The surface covered by this nanobody is a largely nonpolar patch on a PqqD family protein, where a stretch of strand, the end of a helix and the neighbouring loops come together. An arginine and an aspartate of the target add charge to the site. All structures and outcomes described here came from computational prediction, and none was measured in an experiment.

Target sequence: MEVTKMQISGVAKVATTADGKTVLEVAGRPAFELNRVALSIWTRLEAGQSPEEISAQIASEFKAPEELAARDVTRFIKKLKDNLLVYDEN

Starting nanobody: QVQLVESGGGLVRTGGSLRLSCAASGSPHVPDLNKWYRQAPGLQREWIATINMAGLTRYASSVEGRFTGSRENEETVYLYLNNLEPEDTAVYYCEVVYFAEGKSYWGQGTQVTVSS

Computed backbone of the complex, before any changes:
Amino acid sequence: MEVTKMQISGVAKVATTADGKTVLEVAGRPAFELNRVALSIWTRLEAGQSPEEISAQIASEFKAPEELAARDVTRFIKKLKDNLLVYDEN
Amino acid sequence: QVQLVESGGGLVRTGGSLRLSCAASGSPHVPDLNKWYRQAPGLQREWIATINMAGLTRYASSVEGRFTGSRENEETVYLYLNNLEPEDTAVYYCEVVYFAEGKSYWGQGTQVTVSS
Repeated sequence: MEVTKMQISGVAKVATTADGKTVLEVAGRPAFELNRVALSIWTRLEAGQSPEEISAQIASEFKAPEELAARDVTRFIKKLKDNLLVYDEN
Repeated sequence: QVQLVESGGGLVRTGGSLRLSCAASGSPHVPDLNKWYRQAPGLQREWIATINMAGLTRYASSVEGRFTGSRENEETVYLYLNNLEPEDTAVYYCEVVYFAEGKSYWGQGTQVTVSS
């Protein structure tokens, strides 16, 4: 099966700091601040959406050209994969 | 202060195997990532493997299927190098990464030499 499905590795979760910032916590420690776009991408990854689906939905949600949204989604997902916060299921 | 000790390099024939180790002492917690790189003479340093604190691994395509990373304990990870070829000759480095602290640390490297 040639499926490019992403999985959350389970070491990170979204949290809100005392001063209202949204972060990814890794092992209970705040590690990465998430802006609005990054949070939306993460939430959609948690819901099991593919990078292609996420790119289209980010473009719609933030009223951005689809090419720009795809570039940003790809760049963010690469950062997550490089840090083993997500991985390809296959 | 975190200190890294790399070991396990050496001279081995084509087809042989080695086990590299990377031990991090003085850590505030288990490293979020342990990474392996290598640098052959005249080439740029190449990422080859990452392991996270939960034991998930990821490999560069050049070594996948031959190299295996594992966590022994909170301080130590291994990289098993199998089916070695002369092209694998390089200095192998480990890096430990701490996300919340925004810091990483490097070892000084261990030499692997694969003879024909």

Residues are numbered sequentially along each chain, without an antibody numbering scheme. In the starting model, the binder's His29 and Asp32 in CDR1 met the target's Arg29, while Leu33 lay against the target's Asn83 and Leu84. CDR2 covered the target's Val11, Val26, Ala27, Leu84 and Tyr87, and CDR3 placed Phe99 against the strand and the helix end. Every mutation below is in the binder, and each variant was built from the best design so far and compared with it.

The first variant, Asp32Leu in CDR1, scored far below the starting design. The aspartate had formed a salt bridge with the target's Arg29, which leucine cannot do, and the variant could not be placed on the target with confidence. The starting arrangement probably relied on having an acidic partner for that arginine.

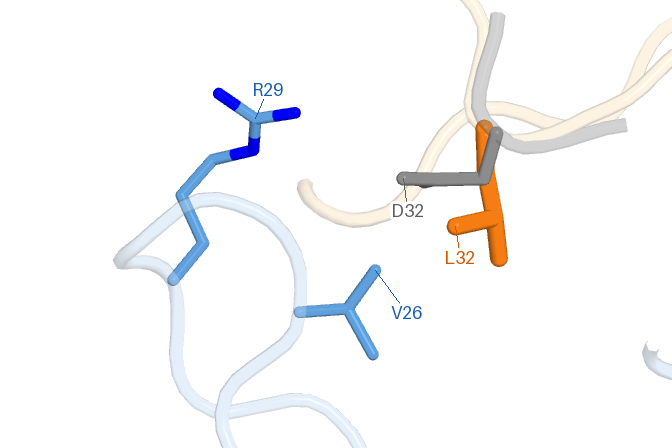
Asp32Leu laid onto the earlier pose near the target's Val26 and Arg29, with the old side chain gray, the new one orange and target residues blue. Throughout, dashed lines are the polar contacts of just the one model drawn; a bond that most other predictions lack is treated as absent in the text.

With Phe99Ala in CDR3, computed binding went down sharply. The phenyl ring had rested against the target's Val26, Ala31, Phe32 and Asn83, bridging strand and helix. No reliable binding mode was found with alanine, plausibly because a methyl group left that space empty and nothing else had changed to fill it.

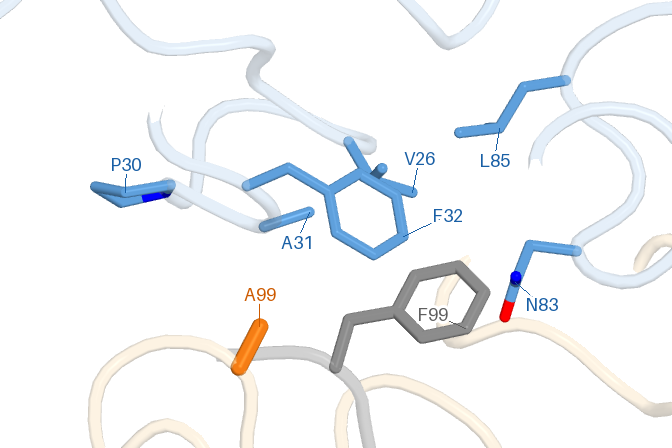
Phe99Ala among the target's Val26, Ala31, Phe32 and Asn83.

Ala100Leu, at the next CDR3 position, was strongly disfavored by the calculation. The alanine had only grazed the target's Arg29, Pro30 and Ala31. A larger side chain can turn such proximity into useful packing, but here the placement became uncertain, suggesting that there was little room to spare.

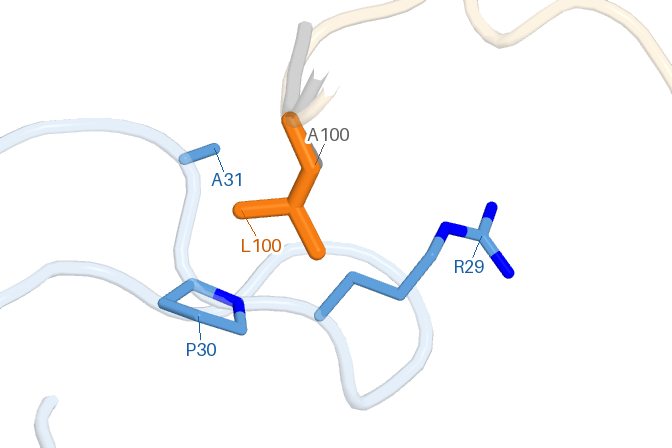
Ala100Leu overlaid on the earlier pose beside the target's Arg29, Pro30 and Ala31.

Phe99Tyr was inferior by the score. Tyrosine kept the ring that had contacted the target's Val26, Ala31, Phe32 and Asn83 and added a hydroxyl, yet it gave no dependable pose. A polar group is costly to bury without a hydrogen-bond partner, which may have been the difficulty in this mostly nonpolar spot.

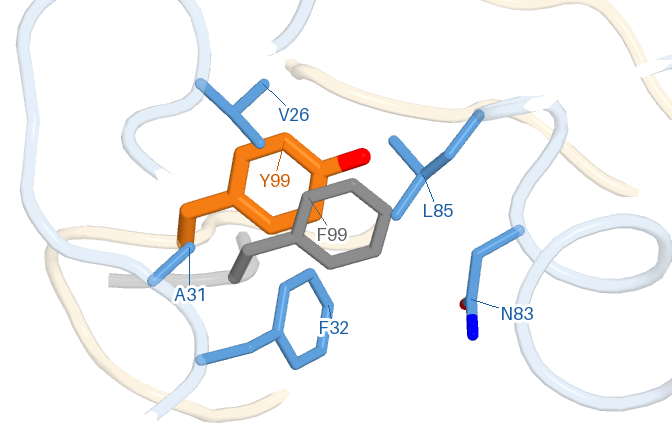
Phe99Tyr overlaid on the earlier pose near the target's Val26, Ala31, Phe32 and Asn83.

The next variant combined Asp32Thr in CDR1 with Ile51Leu, Leu56Pro and Arg58Tyr in CDR2, and it scored far below the start. Asp32 had paired with the target's Arg29, Leu56 had lain against its Tyr87, and Arg58 had leaned on its Leu84, which Ile51 just brushed. The variant removed a salt bridge and introduced a proline that could constrain the backbone. Its docking was unresolved, and no single mutation can be blamed.

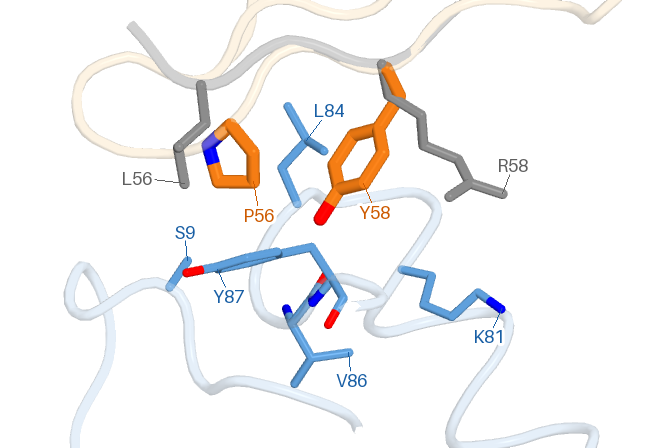
Arg58Tyr and Leu56Pro overlaid on the earlier pose near the target's Ser9, Leu84 and Tyr87.

Phe99Leu sent computed binding steeply down. Leucine is hydrophobic, but it is smaller than phenylalanine and branched instead of flat, and the model could not settle on a complex. Within the starting arrangement, the surface formed by the target's Val26, Ala31, Phe32 and Asn83 seemed to need the ring's shape as well as its nonpolar character.

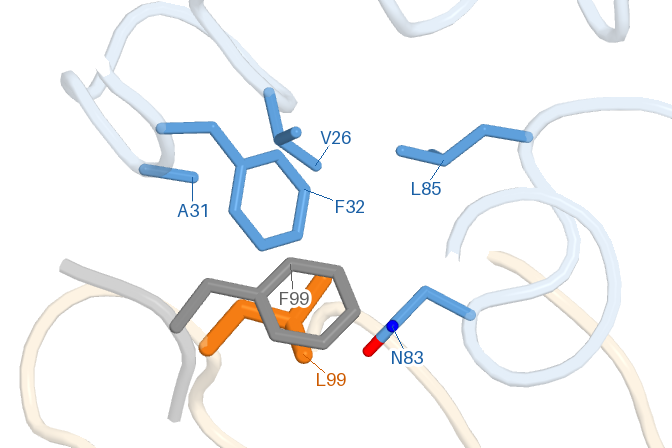
Phe99Leu beside the target's Val26, Ala31, Phe32 and Asn83.

The calculation disfavored Pro28Lys in CDR1. The proline had made no consistent contact with the target, so the contacts do not explain the result or the uncertain pose. Proline restricts the backbone, and replacing it may have loosened the loop carrying the binder's His29 and Asp32.

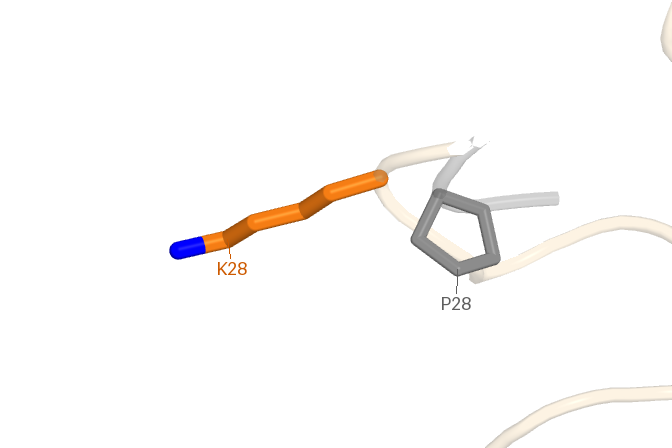
Pro28Lys, with no target residue close enough to be drawn.

Lys35Tyr, at the end of CDR1, was far inferior by the score. The lysine had made only glancing contact with the target's Asp82, and the tyrosine variant had no trustworthy placement. Losing a positive charge near that acid could have mattered, as could fitting a rigid ring where a flexible chain had been.

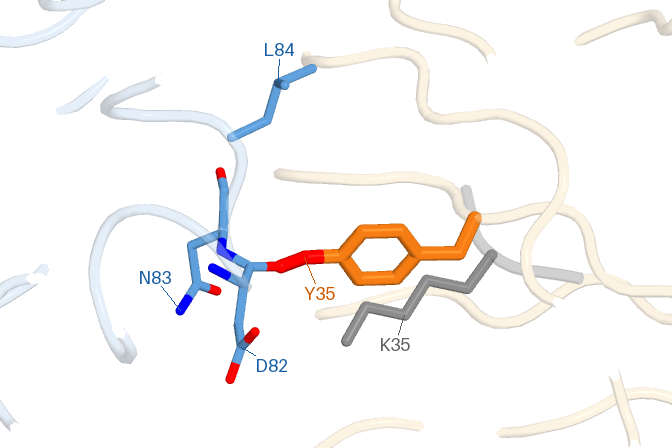
Lys35Tyr near the target's Asp82, Asn83 and Leu84.

His29Tyr in CDR1 scored about level with the starting design. Histidine had both packed against the target's Arg29 and hydrogen-bonded to it, whereas tyrosine kept only the packing. The arginine also changed salt-bridge partners, from the binder's Asp32 to its Glu101. An aromatic neighbour and an acidic partner were thus preserved, which may explain the even result. With no gain, the mutation was not kept.

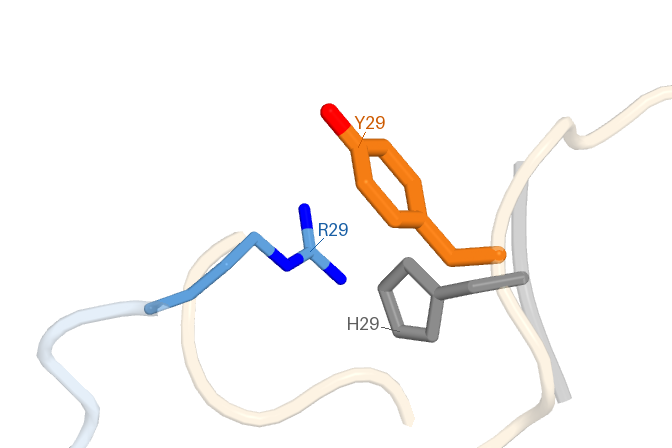
His29Tyr against the target's Arg29.

When the same position was changed by His29Glu, computed binding fell a long way. Glutamate could in principle pair with the target's Arg29, but no convincing complex emerged. The binder's Asp32 already supplied a negative charge there, so a second acid may have offered little in return for the lost ring.

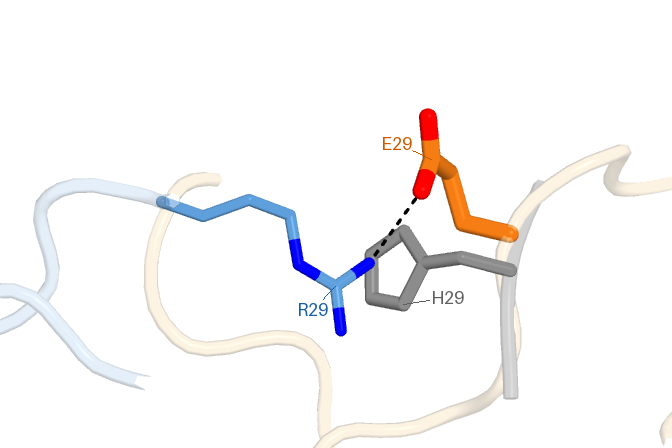
His29Glu next to the target's Arg29.

Asn52Met, Ala54Asn and Leu56Val in CDR2, together with Ala100Val in CDR3, were heavily disfavored. Asn52 and Leu56 had rested on the target's Leu84 and Tyr87, respectively. Ala54 had lightly touched its Val11, and Ala100 the strand around its Pro30. Enlarging both alanines may have crowded the interface, but the pose was indeterminate and the effects of the mutations cannot be separated.

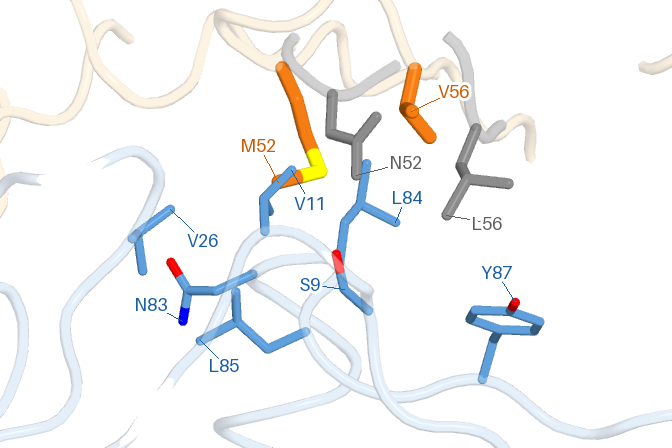
Asn52Met and Leu56Val near the target's Val11, Asn83, Leu84 and Tyr87.

His29Leu scored far below the start. Leucine offered the target's Arg29 neither the hydrogen bond nor the flat ring of histidine, and the binder's position became unclear. Since tyrosine had done without the hydrogen bond at no evident cost, the ring was probably the more useful feature in this arrangement.

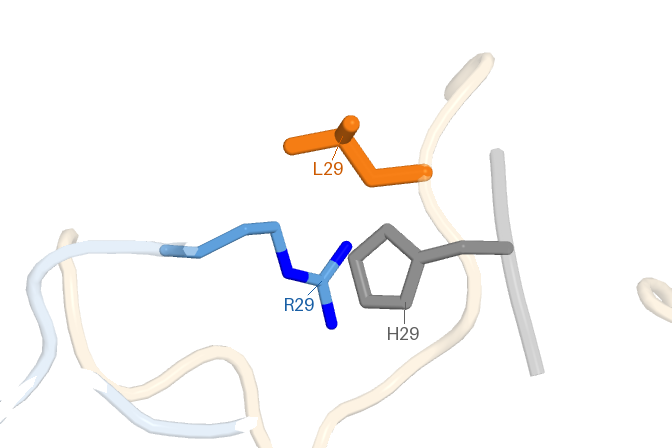
His29Leu beside the target's Arg29.

For the combination of His29Glu, Leu33Gln, Phe99Glu and Ala100Trp, computed binding dropped greatly. The ring against the target's Arg29 was gone, and polar side chains replaced both Leu33, which had covered the target's Asn83 and Leu84, and Phe99 on the nonpolar patch. Tryptophan also added bulk beside the target's strand. No firm pose resulted, and any of these changes could have contributed, although His29Glu had already been very costly alone.

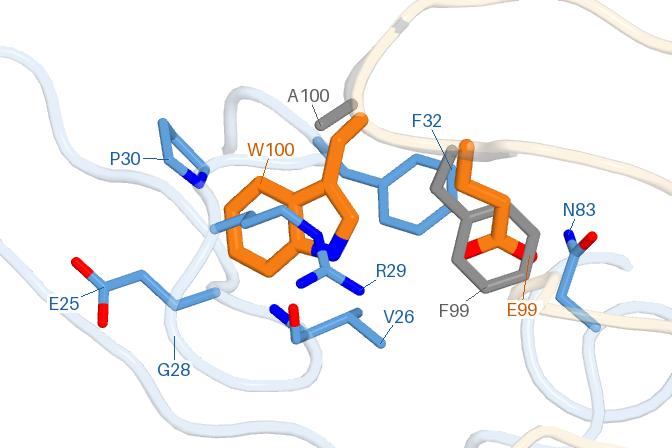
Phe99Glu and Ala100Trp overlaid on the earlier pose near the target's Val26, Arg29, Pro30 and Phe32.

A variant carrying Leu33Ile, Lys35Phe, Leu56Arg and Phe99Tyr proved much inferior by the score. It altered the branching of the side chain on the target's Asn83 and Leu84, removed the positive charge near its Asp82, and put a charged group where leucine had met its Tyr87. The model gave no assured placement. Phe99Tyr alone had cost less, so the other mutations probably added to the loss.

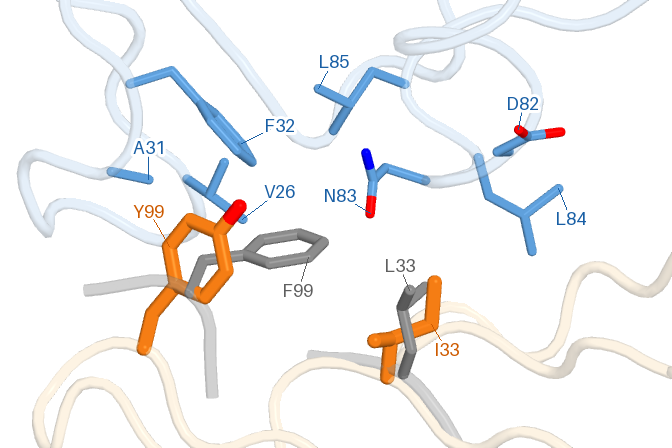
Phe99Tyr and Leu33Ile overlaid on the earlier pose near the target's Val26, Phe32, Asn83 and Leu84.

Arg58Lys in CDR2 scored above the starting design. Arginine had packed against the target's Leu84, and lysine kept that contact while forming a salt bridge with the target's Asp82. Both side chains are positive, so the gain probably came from geometry, with the slimmer lysine better able to bring its charge to the acid. This variant became the best design so far.

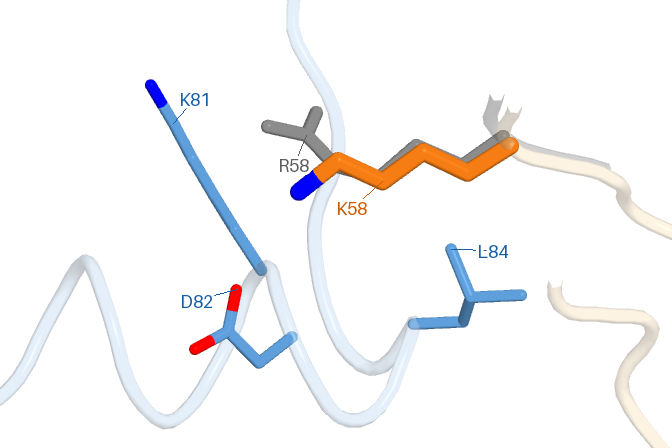
Arg58Lys with the target's Lys81, Asp82 and Leu84.

Ala100Leu, now added to the Lys58 design, was again strongly disfavored. In this background the alanine sat directly against the target's Arg29, and leucine once more left the docking in doubt. The repeated result supported the inference that this position had room only for a small side chain.

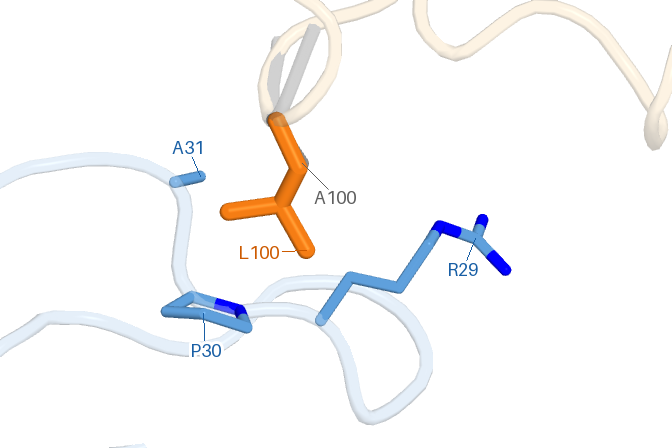
Ala100Leu overlaid on the preceding pose by the target's Arg29, Pro30 and Ala31.

With Met53Leu in CDR2, computed binding went up. In the Lys58 design the methionine had packed against the target's Ala27, whereas leucine made only light contact with its Val11, Val26 and Ala27. These contacts do not readily explain the gain, though a less flexible hydrophobic side chain may cost less to hold in place. Leu53 was carried forward with Lys58.

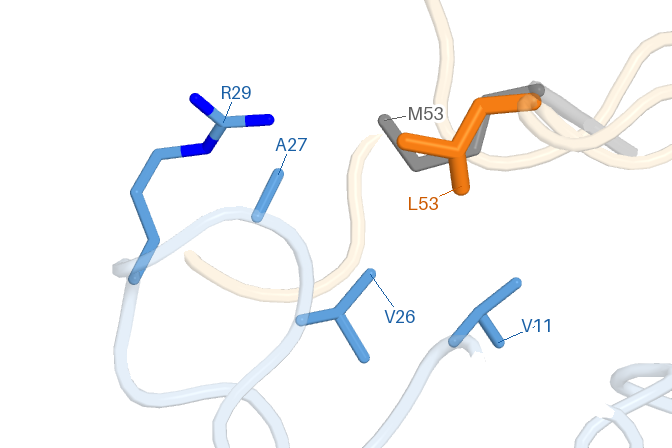
Met53Leu near the target's Val11, Val26, Ala27 and Arg29.

His29Leu, Asp32Leu and Asn34Thr in CDR1 were then combined with Phe99Ala in CDR3, and the variant was superior by the score to the best design so far. The binder shifted on the target. Leu32 gave up the aspartate's salt bridge with the target's Arg29 and packed on its Ala31 and Phe32, part of the surface Phe99 had covered, while Ala99 only skimmed that Ala31. Leu29 no longer contacted the target steadily, and position 34 had no regular contact before or after.

In the shifted pose, the binder's Val30 met the target's Arg29 and Leu53 settled on its Val26. The binder's Asn52 moved its hydrogen bond from the backbone of the target's Leu84 to that of Asn83. Contacts were lost between Leu33 and the target's Leu84, and between Leu56 and the target's Tyr87.

His29Leu, Asp32Leu and Phe99Ala had each been very costly alone in the starting design. A plausible reading is that shrinking position 99 opened space that Leu32 could fill once the binder moved. No variant isolated that pairing, and Lys58 and Leu53 were now present too, so the credit belongs to the set, which was kept.

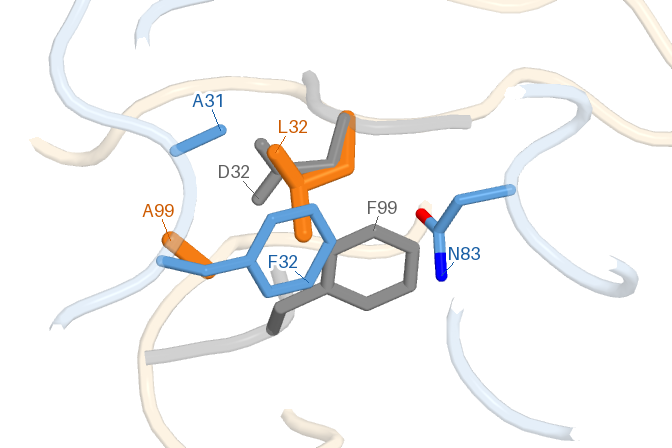
Phe99Ala and Asp32Leu near the target's Ala31, Phe32 and Asn83, with the old binder laid onto the new pose.

That variant was the best design overall. It carried His29Leu, Asp32Leu, Asn34Thr, Met53Leu, Arg58Lys and Phe99Ala, scored far above the start, and had a confidently predicted interface.

Final nanobody: QVQLVESGGGLVRTGGSLRLSCAASGSPLVPLLTKWYRQAPGLQREWIATINLAGLTKYASSVEGRFTGSRENEETVYLYLNNLEPEDTAVYYCEVVYAAEGKSYWGQGTQVTVSS

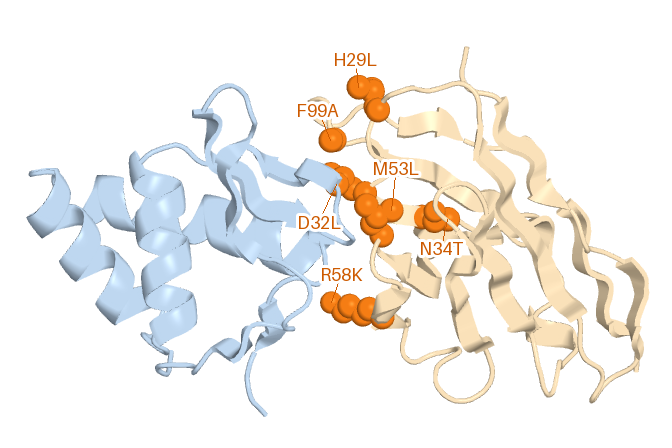
The whole final complex, with the target pale blue, the binder pale orange and side chains that differ from the start as orange spheres.

For this target, the predictions favored nonpolar cover of the strand at Ala31 and Phe32, supplied by the binder's Phe99 in the starting pose or by Leu32, with a small residue at 99, in the final one. They also favored hydrophobic CDR2 side chains, with Leu53 on the target's Val26, Ala27 and Arg29, and Ala54 and Leu56 on its Val11. The target's Leu84 was surrounded by the binder's Thr50, Asn52, Leu56 and Lys58, while its Asn83 received packing from Leu33 and a backbone hydrogen bond from Asn52. Lysine was preferred to arginine at binder position 58, although its salt bridge did not persist in the final model. The target's Arg29 had both a packing partner and an acidic one in the favored designs, ultimately the binder's Val30 and framework Glu74.

The calculations argued against enlarging the binder's Ala100, placing polar groups at 99 or an acid at 29, and replacing Pro28 or exchanging Lys35 for an aromatic residue. Most of those comparisons were made in the starting pose and may not transfer to another. Above all, the predictions disfavored removing a ring or salt bridge that supported the pose without providing another way to cover the same part of the target.